Sequence changes in a minibinder against an SRPBCC family protein from Cyanophyceae

Target, SRPBCC family protein: MIFEQGIEINASATVVERCFTDLELMQLWLNPVLRCEPIGQWSTAIGGRSRFTIQIPLLKPSLKSVVVERSPGLVVWQFKGFFQGQDRWECRPLKEGTYLLNRFEFTVPNPIVQWGFQTFAARWTSADMQAQLRRLKQVAEREYINSGLHN
Starting binder, 72 residues: MSVIEELVAAKERYPDDPEFSALGWQFFYVLGQYMYYVVTGSASEEFIEELKEELRELLRELREALEEIESQ

The predicted pose of the binder on its target:
Amino acid sequence: MIFEQGIEINASATVVERCFTDLELMQLWLNPVLRCEPIGQWSTAIGGRSRFTIQIPLLKPSLKSVVVERSPGLVVWQFKGFFQGQDRWECRPLKEGTYLLNRFEFTVPNPIVQWGFQTFAARWTSADMQAQLRRLKQVAEREYINSGLHN
Amino acid sequence: MSVIEELVAAKERYPDDPEFSALGWQFFYVLGQYMYYVVTGSASEEFIEELKEELRELLRELREALEEIESQ
Repeated sequence: MIFEQGIEINASATVVERCFTDLELMQLWLNPVLRCEPIGQWSTAIGGRSRFTIQIPLLKPSLKSVVVERSPGLVVWQFKGFFQGQDRWECRPLKEGTYLLNRFEFTVPNPIVQWGFQTFAARWTSADMQAQLRRLKQVAEREYINSGLHN
Repeated sequence: MSVIEELVAAKERYPDDPEFSALGWQFFYVLGQYMYYVVTGSASEEFIEELKEELRELLRELREALEEIESQ
């Protein structure tokens, strides 16, 4: 299952990249039910590890993630746990601003559960990811203005 | 089915409400777990019943959050 979405942001690619590589900035736009914690030291270099936990009282499911690809403006995490896949974040500089692309690809091991998710939760997920990108855009544009680097 | 369609439509109308969004993620996650354990038979009947109770509670909270949003 693949969710691919993009947004134009009125900020530099460096500022946009900081929004998905800095844990403090990530807390400003991630869904508040998600908790992201480093495993060891926080790093977005290849091999950097983290844990995402969904704060559900009975279950508290978690995913372990590792950075598998890293270059300027690009981070790809591979994750395993309750479901598995990749989360790709890429900045593409524009003449004015940045185009941010997110590609989230995952599978659920049980094909009946995956079919149920595709049928019932895919539209919810798409709407939530779009809203998440809009929140990231707001954070990035504020950071860019506050940095004094905008022109 | 119609409940899920209503929740998705509400998410599309109020995509940035943080409480409604968090409750929705919790609901769909618990729903996925419930379906998995029912299909595989890999959990006790008591645990499956606990998941059902959590789903009922999450639906109540989702409806409350939506009513609060729409009352403004």

The target belongs to a family whose members typically fold around a deep, largely nonpolar cavity. The structures and binding outcomes described here are all computed by a prediction model; none is measured.

The binder faces a mostly nonpolar surface with a charged edge. Target helices supply I112, V113, G116, F117, F120, A121, W124, A127 and A131, along with the charged R123, D128 and R134. Target strands add L34 and I54, and loops add N31, P32, V33, the stretch from Q55 to L59, P61, F82, F83, V108 and N110.

In the starting design, helices 1 and 2 of the binder make the contacts. From helix 1, I4 meets the target's F120, V8 meets R123, and K11 lies against W124, A127 and D128 while forming a salt bridge with D128. D16, in the loop that follows, pairs with the target's R134. From helix 2, F20, W25 and F28 all touch W124, Y29 reaches I54, I56, L59, P61 and F82, and Q33 touches L59 and F82. The starting design is the first running best, and each trial is compared with the running best of its moment.

Trial 1 makes one change in helix 2, F20→L, and the modelled interaction gets stronger. F20 packs against the target's W124, whereas L20 hardly reaches it. Nearby, the binder's W25 gives up T125 and its packing on D128 and settles against V33, L34 and I54. The smaller leucine probably leaves W25 room to shift toward these nonpolar residues. The new sequence becomes the running best.

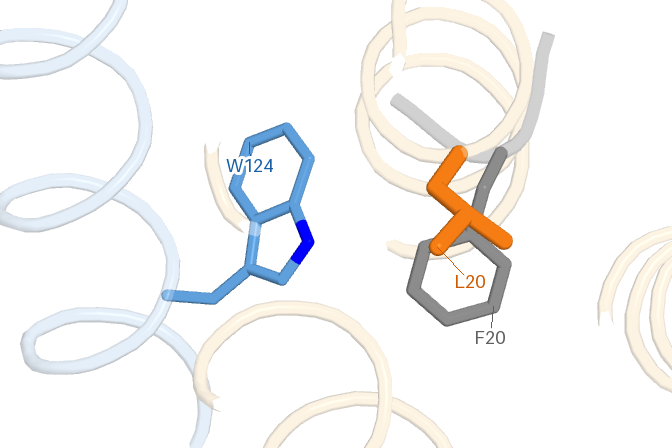
Close-up of F20→L with the target's W124; the old side chain is gray, the new one orange and the target residue blue. Here and below, any dashes link polar atoms that lie close in one sampled model; the text follows the consensus of the predictions, so the two can differ.

Trial 2 makes two changes in helix 2, W25→T and Q33→F, and together they are predicted to stabilize the complex. W25 packs on the target's V33, L34, I54 and W124 and hydrogen-bonds to D128; T25 instead hydrogen-bonds to N31 and W124 and packs on N31 and V33. Q33 only grazes L59, while F33 packs on I56, L59, P61 and F82. An aromatic ring suits that nonpolar cluster better than an amide, which may account for part of the gain, but the pair is not separated here. Both changes are carried forward.

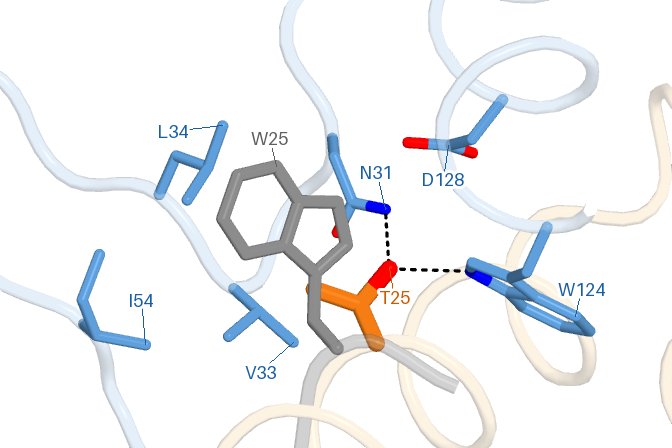
Close-up of W25→T with the target's N31, V33, L34, I54, W124 and D128.

Trial 3 revisits one of those positions with F33→Y, and the result is expected to be a weaker binder. Y33 still packs on the target's L59, P61 and F82 but no longer on I56, and the binder's T25 stops packing on N31. The likely reason is polarity: tyrosine brings a hydroxyl group to a largely nonpolar cluster. F33 stays in the running best.

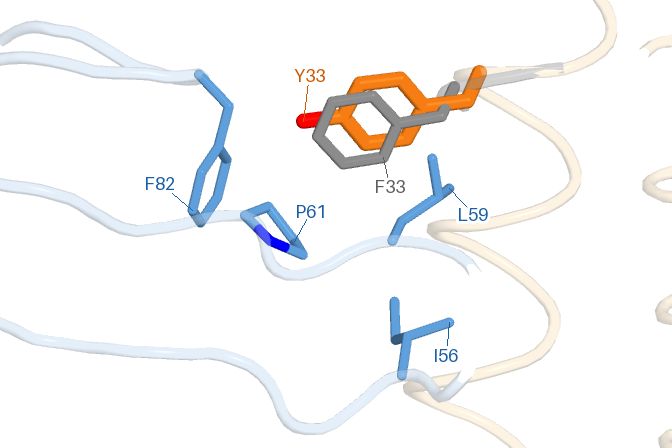
Close-up of F33→Y with the target's I56, L59, P61 and F82.

Trial 4 combines E12→D in helix 1 with T25→H in helix 2, and the modelled interaction is about as strong as before. E12 forms a salt bridge with the target's R123, which the shorter D12 largely loses. H25 keeps a hydrogen bond to N31, exchanges the one to W124 for one to D128, and packs on N31 and W124. The binder's S21 also gains hydrogen bonds to N31 and D128, while P15 leaves R134. Losses and gains may offset each other. The running best is unchanged.

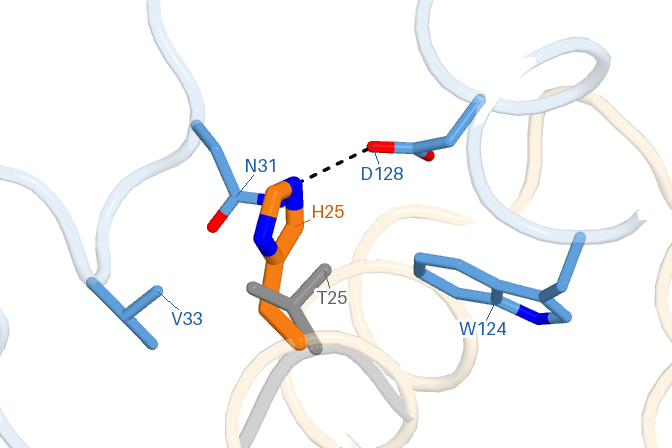
Close-up of T25→H with the target's N31, V33, W124 and D128.

Trial 5 changes a helix 2 glycine, G24→M, and is predicted to destabilize the complex by a large margin. G24 has almost no contact with the target, while M24 packs on W124. T25 now packs on W124 too, but loses its hydrogen bond there, and the backbone hydrogen bond from S21 to N31 disappears. The bulk of methionine may disturb a close fit around W124, although the contacts alone do not explain so large a drop. G24 is retained.

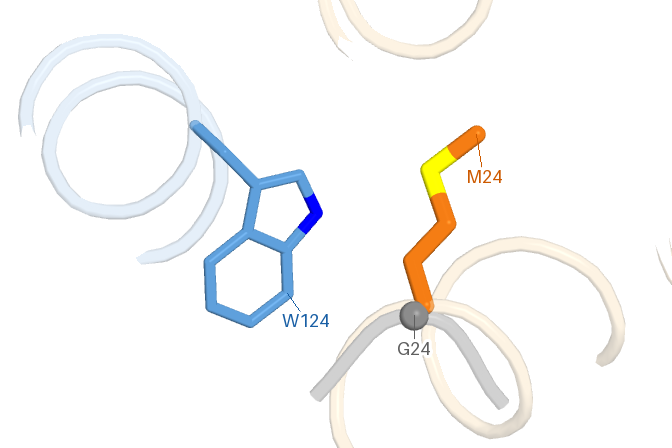
Close-up of G24→M with the target's W124.

Trial 6 turns to helix 1 with K11→Q, and the modelled interaction gets weaker. K11 packs on the target's W124, A127 and D128 and forms a salt bridge with D128. Q11 still packs on W124 and A127, and hydrogen-bonds to the backbone of W124, but the salt bridge is gone. Around it, T25 loses its packing on N31 and its hydrogen bond to W124. Losing the positive charge opposite D128 is a plausible cause. K11 remains in the running best.

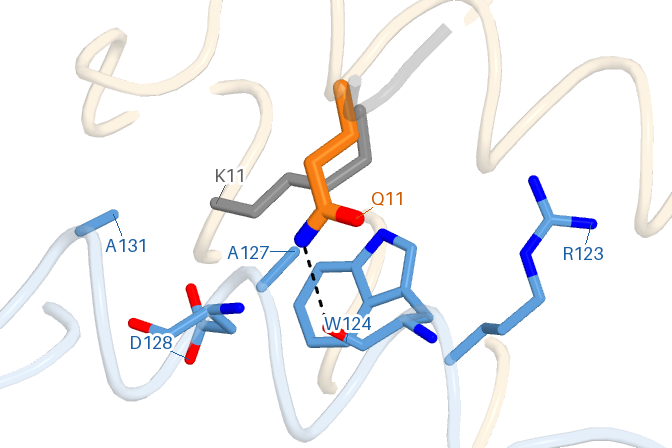
Close-up of K11→Q with the target's R123, W124, A127, D128 and A131.

Trial 7 replaces another helix 2 glycine, G32→F, and the new design is expected to be a stronger binder. G32 makes only marginal contact with the target's V113, while F32 packs on F82, F83, V108, V113 and F117. The binder's Y37 also gains packing on L59 and V39 on V113, at the cost of P15's contact with R134. A large aromatic side chain probably covers nonpolar surface that glycine leaves open. F32 joins the running best.

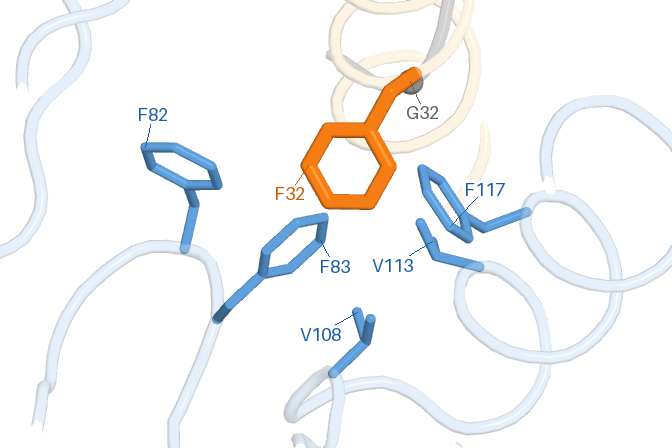
Close-up of G32→F with the target's F82, F83, V108, V113 and F117.

Trial 8 pairs K11→L in helix 1 with Y29→A in helix 2, and the two together are predicted to destabilize the complex. L11 packs on the same target residues as K11, namely W124, A127 and D128, but has no salt bridge. A29 keeps the contacts of Y29 with I54 and I56 and loses those with F82 and F83. The salt bridge from D16 to R134 is also lost. Missing charge at position 11 may contribute, though this pair cannot show how much. Neither change is kept.

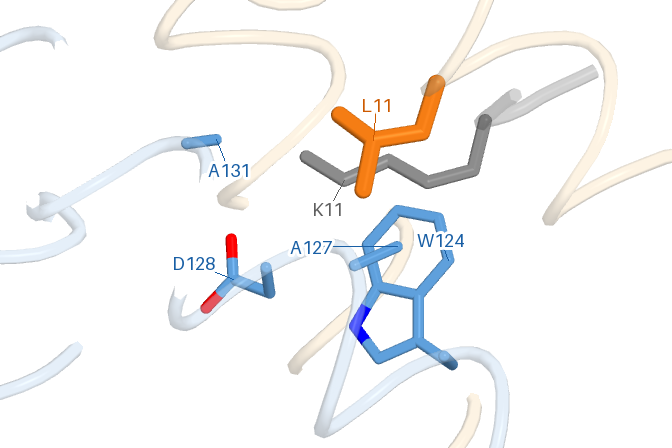
Close-up of K11→L with the target's W124, A127, D128 and A131.

Trial 9 pairs K11→A with Y29→A, and again the modelled interaction gets weaker. A11 scarcely touches the target's W124 and A127 and cannot pair with D128. A29 once more holds I54 and I56 without F82 and F83. New contacts from P15 to R134 and from A22 to P32 do not make up the difference. Alanine removes both the reach and the charge of lysine, a likely part of the loss, but the two changes remain unseparated. The running best stands.

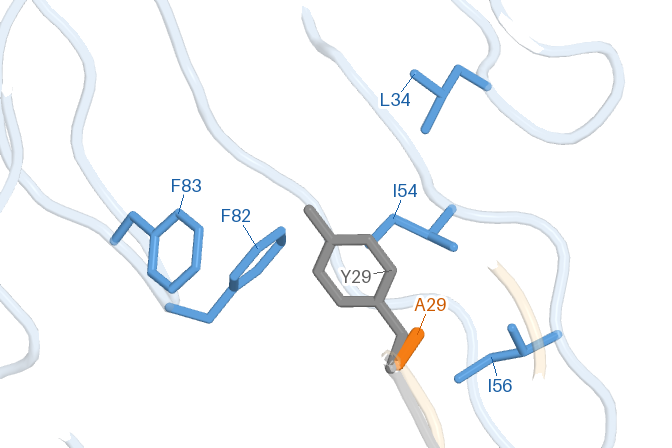
Close-up of Y29→A with the target's L34, I54, I56, F82 and F83.

Trial 10 makes a small change near the start of helix 1, I4→V, and the modelled interaction stays about the same. Both side chains pack on the target's F120, and no other contact shifts. Valine is only slightly smaller than isoleucine and equally nonpolar, which fits the lack of effect. I4 stays.

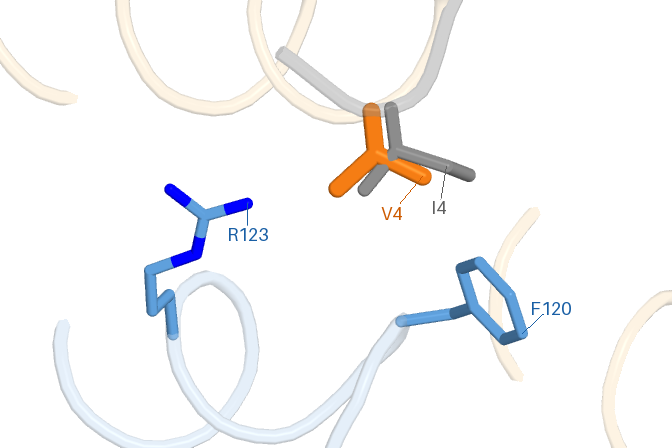
Close-up of I4→V with the target's F120 and R123.

Trial 11 makes the helix 1 change V8→T, which is expected to leave binding about as strong as it was. V8 and T8 both pack on the target's R123. The two side chains are close in size, and the added hydroxyl group gains no listed hydrogen bond. V8 stays.

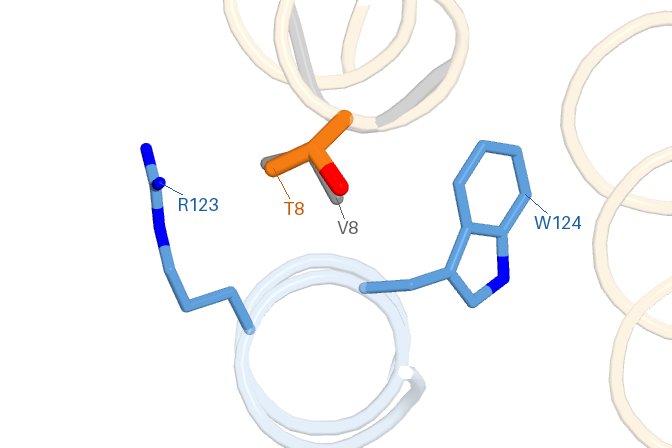
Close-up of V8→T with the target's R123 and W124.

Trial 12 returns to helix 2 with T25→E, and the result is expected to be a weaker binder. E25 still packs on the target's N31 and V33, but the hydrogen bonds of T25 to N31 and W124 are gone. Further losses are S21's backbone hydrogen bond to N31, Q26's hydrogen bond to the backbone of Q55, and F28's packing on F120. Repulsion is a reasonable explanation, since E25 places a negative charge close to D128. T25 stays.

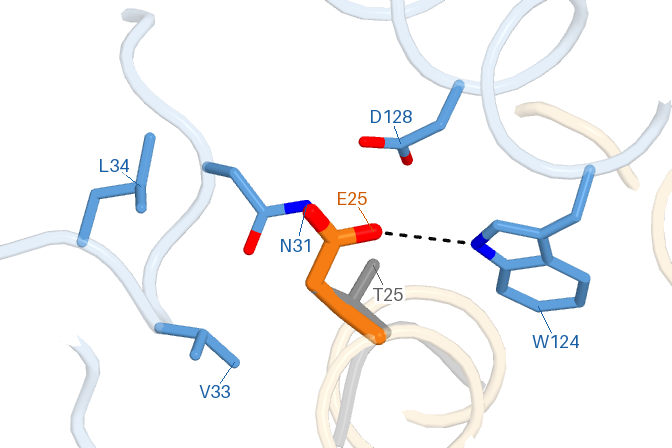
Close-up of T25→E with the target's N31, V33, L34, W124 and D128.

Trial 13 changes the loop after helix 1, D16→Y, and the complex is predicted to be neither stabilized nor destabilized to any clear degree. D16 forms a salt bridge with the target's R134, while Y16 packs on A131 and R134. Packing by the larger aromatic side chain may compensate for the lost charge pair. D16 is kept.

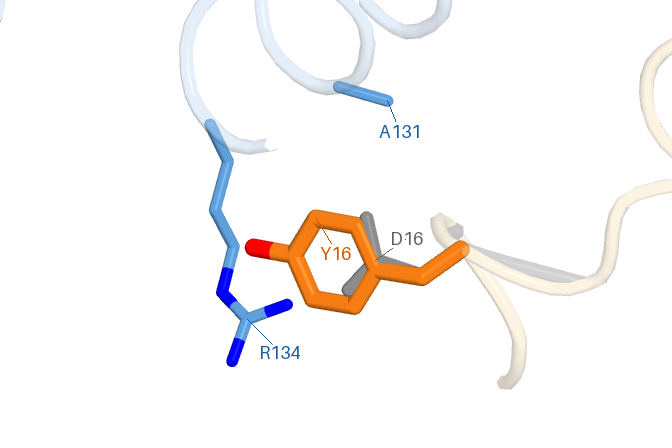
Close-up of D16→Y with the target's A131 and R134.

Trial 14 makes two helix 2 changes, S21→T and Y29→A, and the modelled interaction holds at about the same strength. S21 gives a backbone hydrogen bond to the target's N31; T21 loses it and only brushes N31, P32, W124 and D128. A29 keeps I54 and I56 but not F82 and F83, and D16 no longer pairs with R134. The contacts, mostly losses, do not explain why the prediction holds steady. The running best does not change.

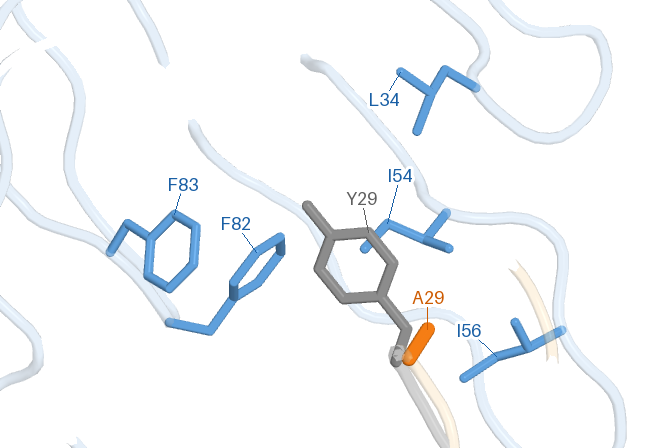
Close-up of Y29→A with the target's L34, I54, I56, F82 and F83.

Trial 15 joins K11→Y in helix 1 to Y36→E in helix 2, and the pair is predicted to destabilize the complex. Y11 packs on the target's W124, A127 and D128, as K11 does, and swaps the salt bridge with D128 for a hydrogen bond. E36 still packs on V113. S21 gains hydrogen bonds to N31 and D128, while T25 loses its own to W124. The lost positive charge at position 11 and the new negative charge beside nonpolar V113 are both possible causes. Neither change is carried forward.

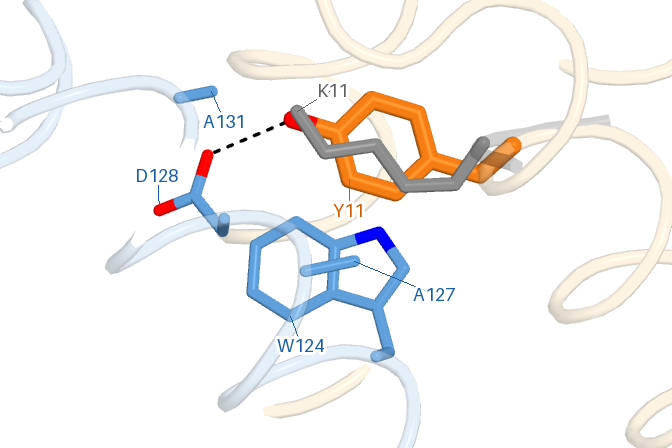
Close-up of K11→Y with the target's W124, A127, D128 and A131.

Trial 16 makes two neighboring changes in helix 1, V8→T and A9→E, and the result is expected to bind about as well as the running best. T8 packs on the target's R123, just as V8 does. A9 has no steady contact with the target, and E9 merely skims R123. Opposite charges could attract here, but no salt bridge forms, in keeping with the flat outcome. V8 and A9 stay.

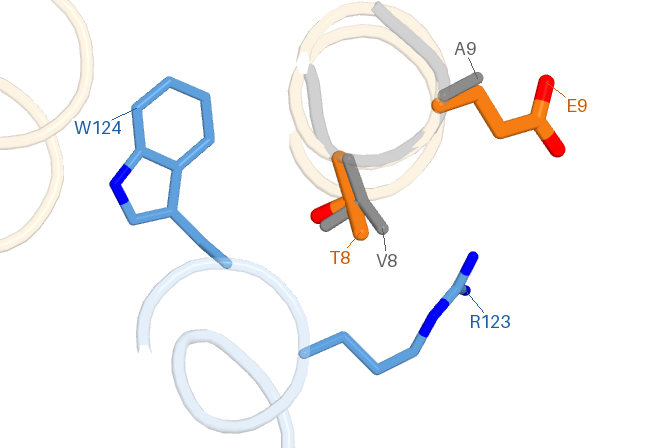
Close-up of V8→T and A9→E with the target's R123 and W124.

The overall best is therefore the design from trial 7, which carries F20→L, W25→T, Q33→F and G32→F. It is expected to be a far stronger binder than the starting design, and its modelled interface is confident.

Final binder: MSVIEELVAAKERYPDDPELSALGTQFFYVLFFYMYYVVTGSASEEFIEELKEELRELLRELREALEEIESQ

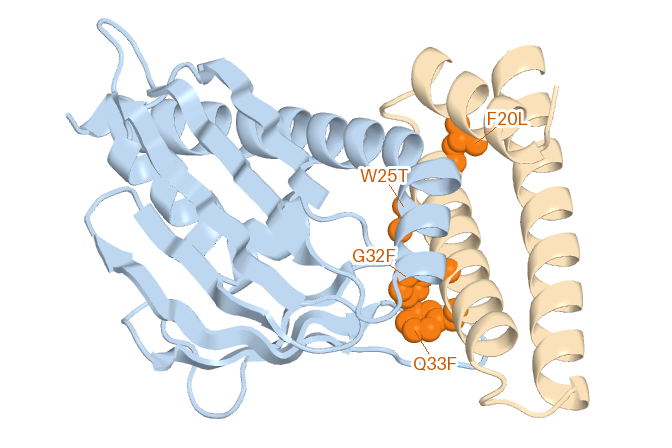
The whole final complex, with the target pale blue, the binder pale orange, and the side chains that differ from the start shown as orange spheres.

Taken together, the predictions favor a binder that covers the target's nonpolar surface with helix 2 and answers its charged edge from helix 1. Positions 32 and 33 carry much of the nonpolar contact. Phenylalanine at 32 meets F82, F83, V108, V113 and F117, and is favored over glycine in a direct comparison. Phenylalanine at 33 meets I56, L59, P61 and F82, and is favored over tyrosine, so a polar group is best avoided there; its advantage over glutamine is seen only alongside W25→T.

Position 11 favors lysine, which reaches D128 with a positive charge. Glutamine alone is predicted to be weaker, and leucine, alanine and tyrosine also appear in weaker designs, each with a second change. Position 25, near N31, W124 and D128, accepts threonine, and histidine looks similar when paired with E12→D. A negative charge there is best avoided. Near W124, the predictions favor leucine over phenylalanine at position 20 and warn strongly against methionine in place of G24, so more contact with that tryptophan is not always better.

Other positions appear more tolerant. Valine at 4, threonine at 8 and tyrosine at 16 each leave the prediction about level. Alanine at 29 does too when paired with S21→T, so the contacts of Y29 with F82 and F83 may matter less than they appear to. F28, V30, M35 and V39 also touch nonpolar target residues, but no trial changes them, and their importance remains an open question.